Editing a minibinder against a Bradyrhizobium receiver domain

The target, from a Bradyrhizobium protein containing a response regulator receiver domain: MNKKALICVVDDDALLRNSLSNLLRAAGHEVACFESAESFLDSEESDRCDCVVSDIHMPGLSGIDLVERVAEMSDAPKVILITGHPEESWRERAMYSGTAGFLRKPIEAQSLLDIVQRSVDA

The starting minibinder, 74 residues long: PSLEEIVEEMEEEMSEIKEEGSEEKLRQLFLRFQMKIDEFLKEREEKGELSEEEVEEAAEIQEKMIEFFRKRAQ

The site centered on a target helix carrying Leu15, Asn18, Ser19, Asn22, Leu23, Arg25, Ala26 and Ala27. Beside it lay loop residues Ile107 and Glu108, leading into a helix with Ala109, Gln110 and Leu113. The binder met this surface with its second and third helices. All structures and outcomes here were computed, and none was measured in an experiment.

The first variant, Glu39Arg/Lys42Pro, was a far poorer predicted binder than the starting design. Both positions lay on the binder's second helix, where Lys42 had rested against target Leu15 and Glu39 had only grazed it. The variant could not be placed reliably on the target. Proline may have disrupted the helix, though its effect could not be separated from the charge reversal at 39.

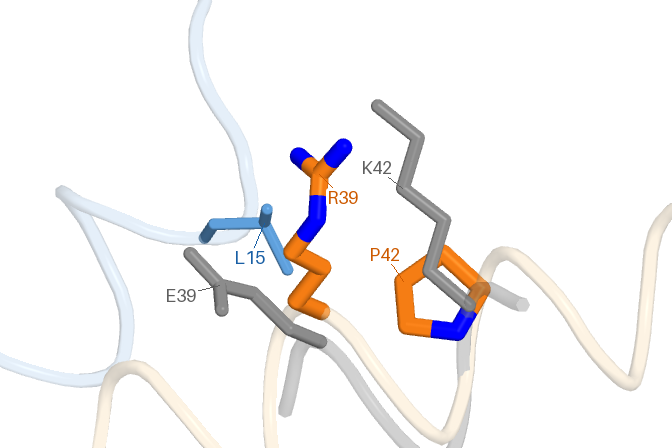
Glu39Arg/Lys42Pro overlaid on the earlier pose near target Leu15, with old side chains gray, new ones orange and target residues blue. Throughout, dashed lines are the polar contacts of just the one model drawn; the discussion ignores those that don't recur across predictions.

With Gln28Glu/Leu31Met, the modelled interface deteriorated sharply. Binder Gln28 had hydrogen-bonded to the backbone of target Ile107 and Ala109; glutamate kept only the Ala109 bond and brought a negative charge close to target Glu108. Methionine at 31 still touched Ile107 and Ala109 but lost leucine's contacts with target Ser19 and Leu23. Repulsion, looser packing or both could have been responsible.

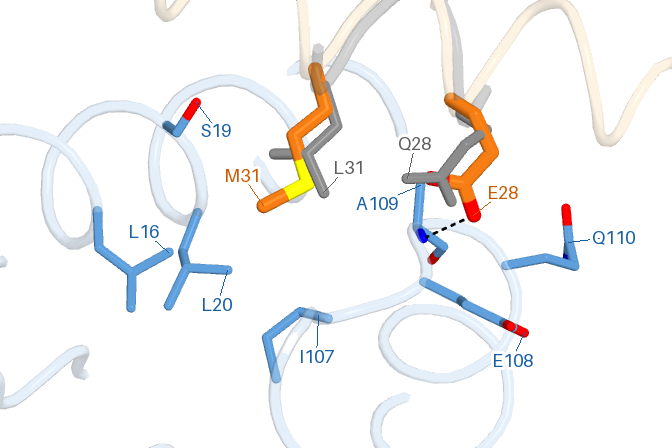
Gln28Glu/Leu31Met with target Ser19, Ile107, Glu108 and Ala109.

Gln62Ser/Phe69Trp was also predicted to weaken binding greatly. On the binder's third helix, Gln62 had brushed target Asn18 and Asn22, and Phe69 had just reached Ala26. No dependable pose emerged, and such faint original contacts did little to explain the loss.

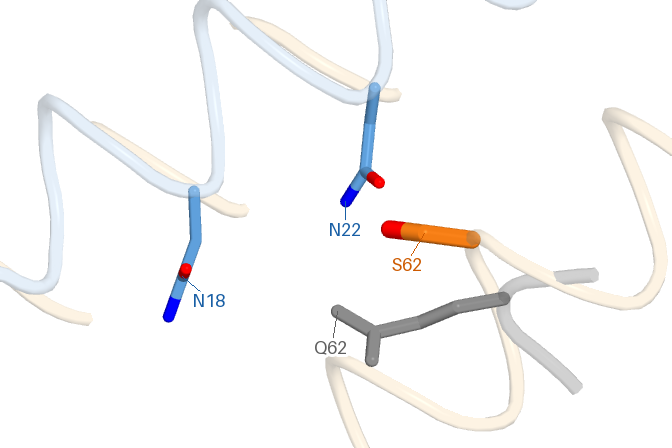
Gln62Ser beside target Asn18 and Asn22.

For Lys42Glu/Arg70Gln, predicted binding was weaker. Glutamate at 42 still lay against target Leu15. Glutamine at 70 kept arginine's hydrogen bond to the backbone of target Arg25 and its contact with Ala26, adding a bond between the two main chains at Ala26. The pair made the binder more negative, but the contacts offered no clear cause.

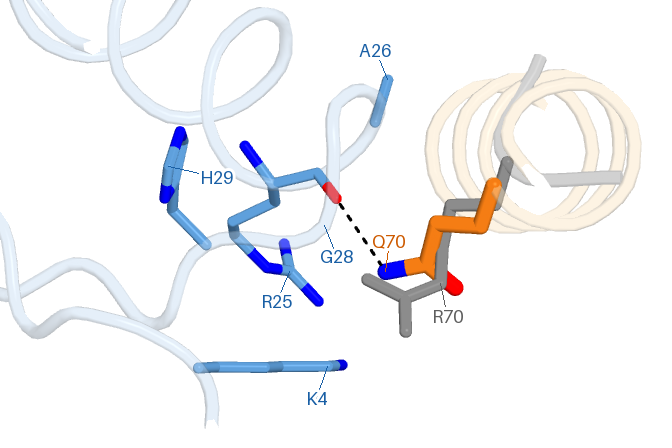
Arg70Gln with target Arg25, Ala26, Gly28 and His29.

Arg27Tyr/Ile66Val was a better predicted binder and replaced the starting design as the running best. Binder Arg27 had hydrogen-bonded to target Gln110 and leaned on Leu113. Tyrosine gave up Gln110 and settled against Leu23, Ala26, Ala27 and Leu113, a nonpolar patch that plausibly suited an aromatic ring better than a charged group. The smaller valine at 66 stayed on target Asn22 and Arg25 but left Ala26, which binder Phe69 now contacted more fully. Both edits were carried forward, their separate contributions unknown.

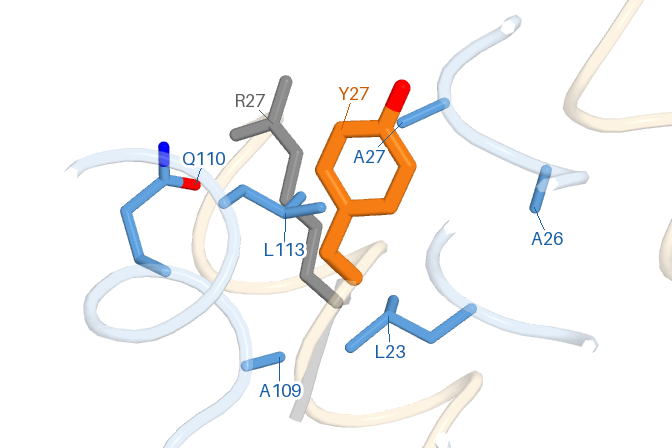
Arg27Tyr among target Leu23, Ala26, Ala27, Gln110 and Leu113.

Leu31Lys, made on this new running best, was computed to be highly unfavorable. The binder's leucine had nestled among target Ser19, Leu23, Ile107 and Ala109, and with lysine the complex had no trustworthy arrangement. Burying a charge in such a greasy hollow was probably too costly.

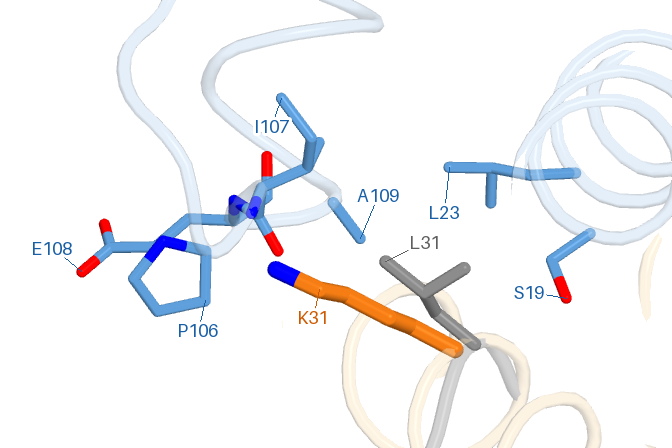
Leu31Lys overlaid on the earlier pose, with target Ser19, Leu23, Ile107 and Ala109.

Leu31Tyr made predicted binding much weaker too. Tyrosine touched all of leucine's partners and reached target Leu20 as well. Elsewhere, binder Gln34 lost its packing against Ser19, while binder Arg70 gained contacts at Gly28 and His29. The bulky ring and its hydroxyl may have fitted the hollow badly and shifted the binder; reaching more residues was no guarantee of a better fit.

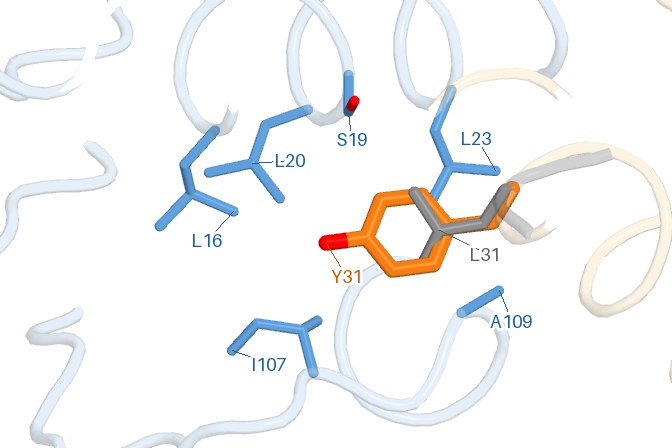
Leu31Tyr among target Ser19, Leu20, Leu23, Ile107 and Ala109.

The modelled interface deteriorated badly with Phe30His/Leu31Gln. Binder Phe30 had covered target Asn22, Leu23 and Ala26, next to the hollow occupied by Leu31. With both side chains more polar, the binder's position became uncertain. Lost hydrophobic contact was a likely cause, although neither edit could be blamed individually.

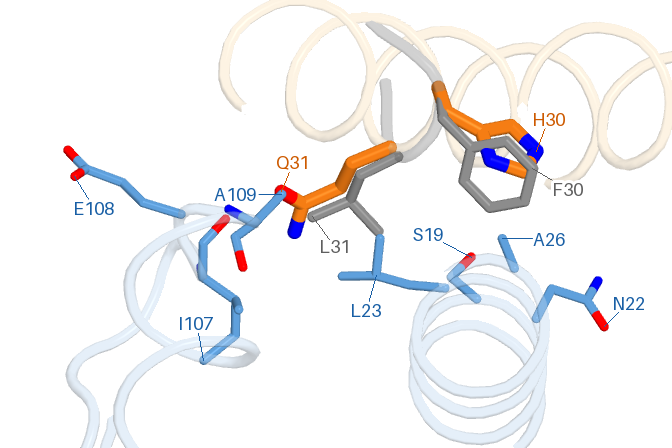
Phe30His/Leu31Gln overlaid on the earlier pose, with target Ser19, Asn22, Leu23, Ala26 and Ile107.

Gln62Asn gave a much poorer predicted binder. The edit kept the amide and shortened the side chain by a single carbon, yet no convincing pose remained. The glutamine's light touch on target Asn18 and Asn22 did not account for so large an effect.

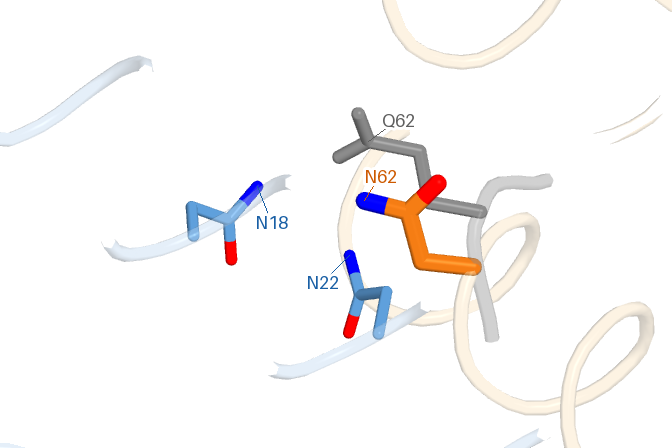
Gln62Asn beside target Asn18 and Asn22.

Gln28Ile was predicted to weaken binding severely. In the running best, binder Gln28 hydrogen-bonded to the backbone of target Ala109. An isoleucine side chain cannot make that bond, and the variant found no reliable placement. Together with the earlier glutamate variant, this suggested that a neutral polar group suited the spot.

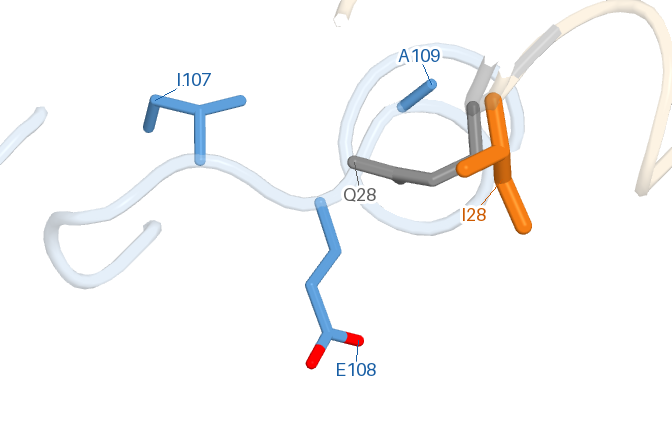
Gln28Ile overlaid on the earlier pose, with target Ile107, Glu108 and Ala109.

Tyr27Asp was computed to be strongly unfavorable. It swapped the binder's ring on target Leu23, Ala26, Ala27 and Leu113 for a short, charged side chain, leaving the pose unresolved. Aspartate presumably could not cover this patch as tyrosine had, and it lacked the long aliphatic stem of the original arginine.

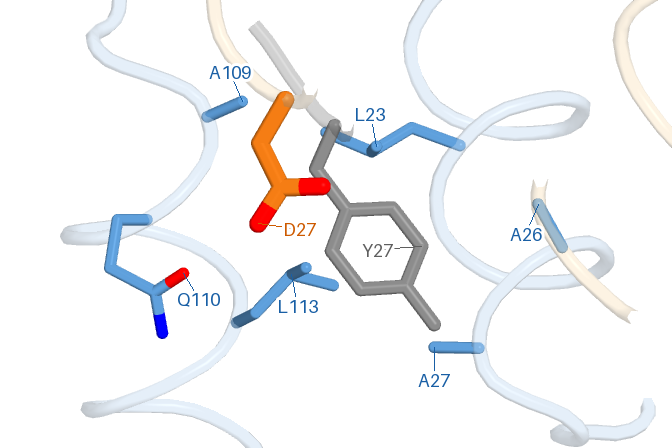
Tyr27Asp with target Leu23, Ala26, Ala27 and Leu113.

Predicted binding was far weaker for Lys42Ile/Glu63Arg. Binder Lys42 had touched target Leu15, and binder Glu63 had formed a salt bridge with target Arg25. The new complex could not be modelled with confidence. Arginine at 63 would have turned an attraction into a repulsion, a reasonable explanation, though the isoleucine may also have contributed.

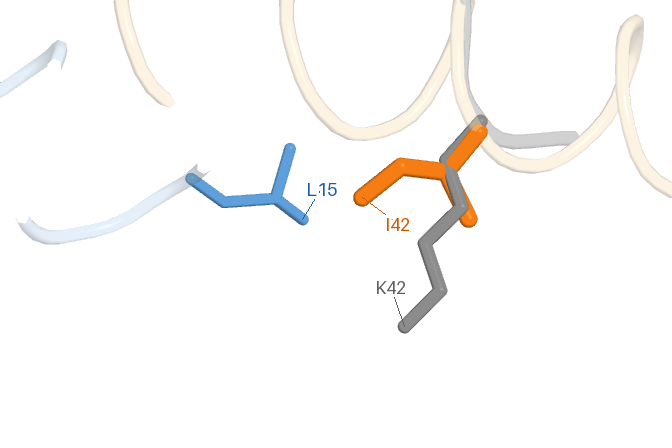
Lys42Ile overlaid on the earlier pose near target Leu15.

Gln62Arg was a far poorer predicted binder as well. Like glutamine, arginine only skimmed target Asn18 and Asn22. Binder Asp38 lost its hydrogen bond to Asn18, while binder Gln28 gained packing against Ala109. That lost bond may have mattered, but the contacts left it unclear why shorter and longer replacements at 62 both fared so badly.

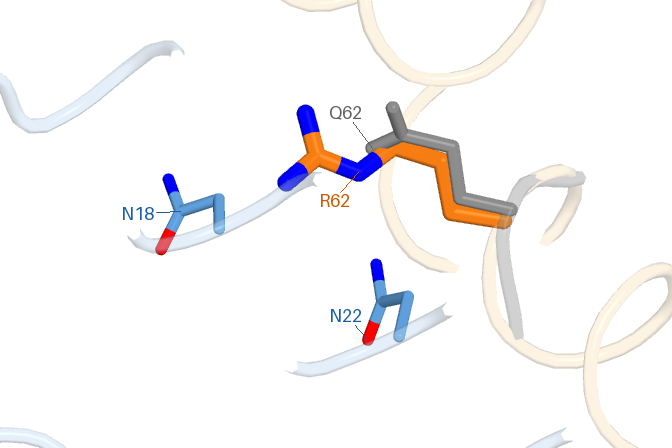
Gln62Arg beside target Asn18 and Asn22.

Gln34Asn/Val66Glu caused a large deterioration in the modelled interface. Binder Gln34 had lain against target Ser19 and Asn22, hydrogen-bonding to the latter, while Val66 had sat against Asn22 and Arg25. No credible pose survived. Shortening one neighbor of Asn22 while charging another may have spoiled the fit, despite the chance for glutamate to pair with Arg25.

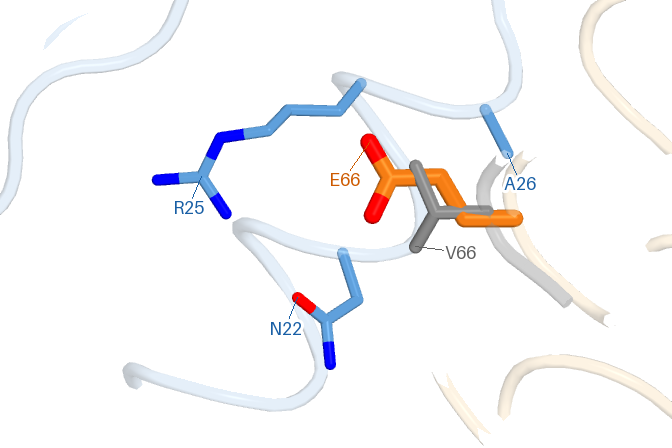
Val66Glu with target Asn22, Arg25 and Ala26.

With Asp38Asn, the modelled interface improved, and this variant became the running best. On the binder's second helix, asparagine kept aspartate's hydrogen bonds to target Asn18 and Ser19 and its contact with Leu15, and added packing against Asn18. Binder Met35 also took over from Lys42 against Leu15. A neutral amide probably served these uncharged partners at a lower cost of shedding water than a carboxylate did.

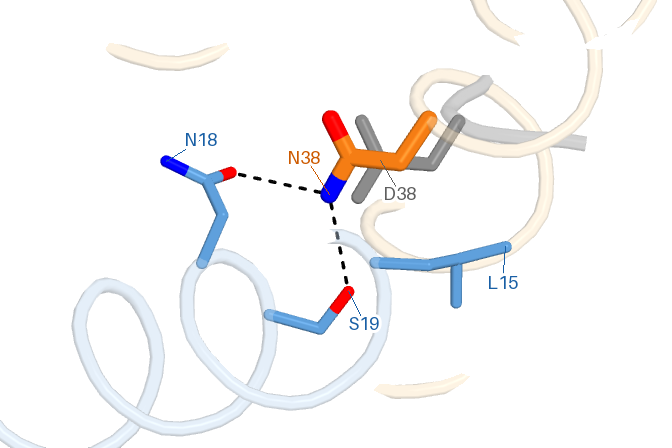
Asp38Asn with target Leu15, Asn18 and Ser19.

Gln34Asn, now made alone on that design, was predicted to weaken binding. The shorter side chain kept its hydrogen bond to target Asn22 and its contact with Ser19, but no longer packed against Asn22. Nearby, binder Asn38 gained a bond to the backbone of target Leu15, and Lys42 displaced Met35 as a partner of that leucine. Glutamine's extra length seemed to help it fill the space while bonding.

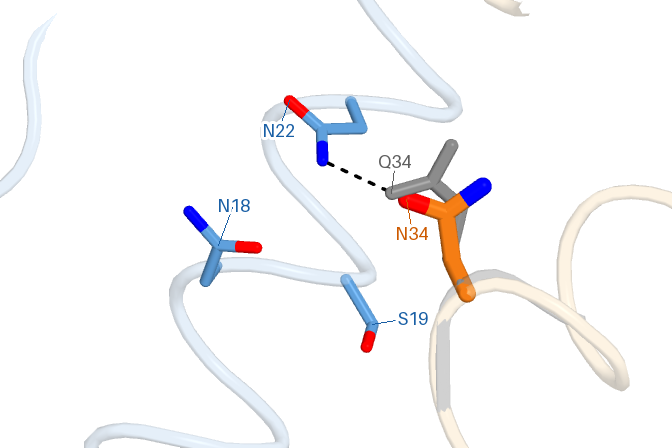
Gln34Asn with target Asn18, Ser19 and Asn22.

The best design overall carried Arg27Tyr/Ile66Val/Asp38Asn. It was a better predicted binder than the start, with a confidently modelled interface.

Its sequence: PSLEEIVEEMEEEMSEIKEEGSEEKLYQLFLRFQMKINEFLKEREEKGELSEEEVEEAAEIQEKMVEFFRKRAQ

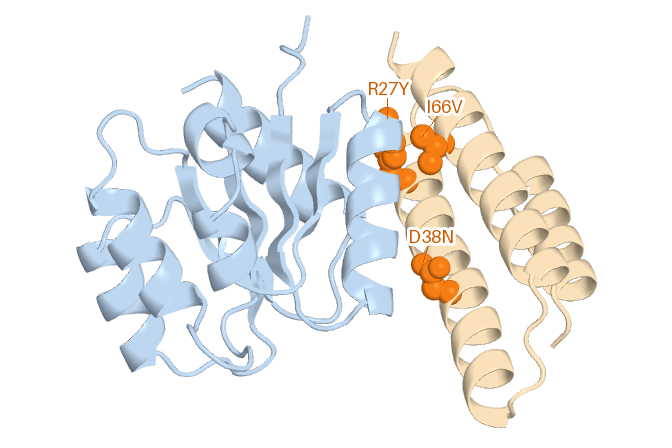
The whole final complex, with the target pale blue, the binder pale orange and the side chains that differ from the start as orange spheres.

For this target, the predictions favored a hydrophobic center on the binder's second helix. Leucine at 31 suited the hollow between target Ser19, Leu23, Ile107 and Ala109 better than lysine or tyrosine did. Beside it, the best design had Phe30 over target Leu23 and Ala26, and Tyr27 against Leu23, Ala27 and Leu113, although the gain with tyrosine came jointly with valine at 66.

Around that center, the predictions favored neutral amides of the proper length: binder Gln28 for the backbone of target Ala109, Gln34 for Asn22, and Asn38 for Asn18 and Ser19. On the third helix, they supported keeping Gln62, which hydrogen-bonded to target Asn18 in the final model. Glu63, Val66 and Arg70 surrounded target Arg25, but were only ever changed in paired edits, so their individual importance was less certain.

The changes to avoid, on these predictions, were charge or extra bulk at binder position 31, aspartate at 27, loss of the side-chain hydrogen bond at 28, and shorter amides at 34 or 62. More tentatively, they argued against a like charge facing target Glu108 or Arg25, and against proline within the binding helix.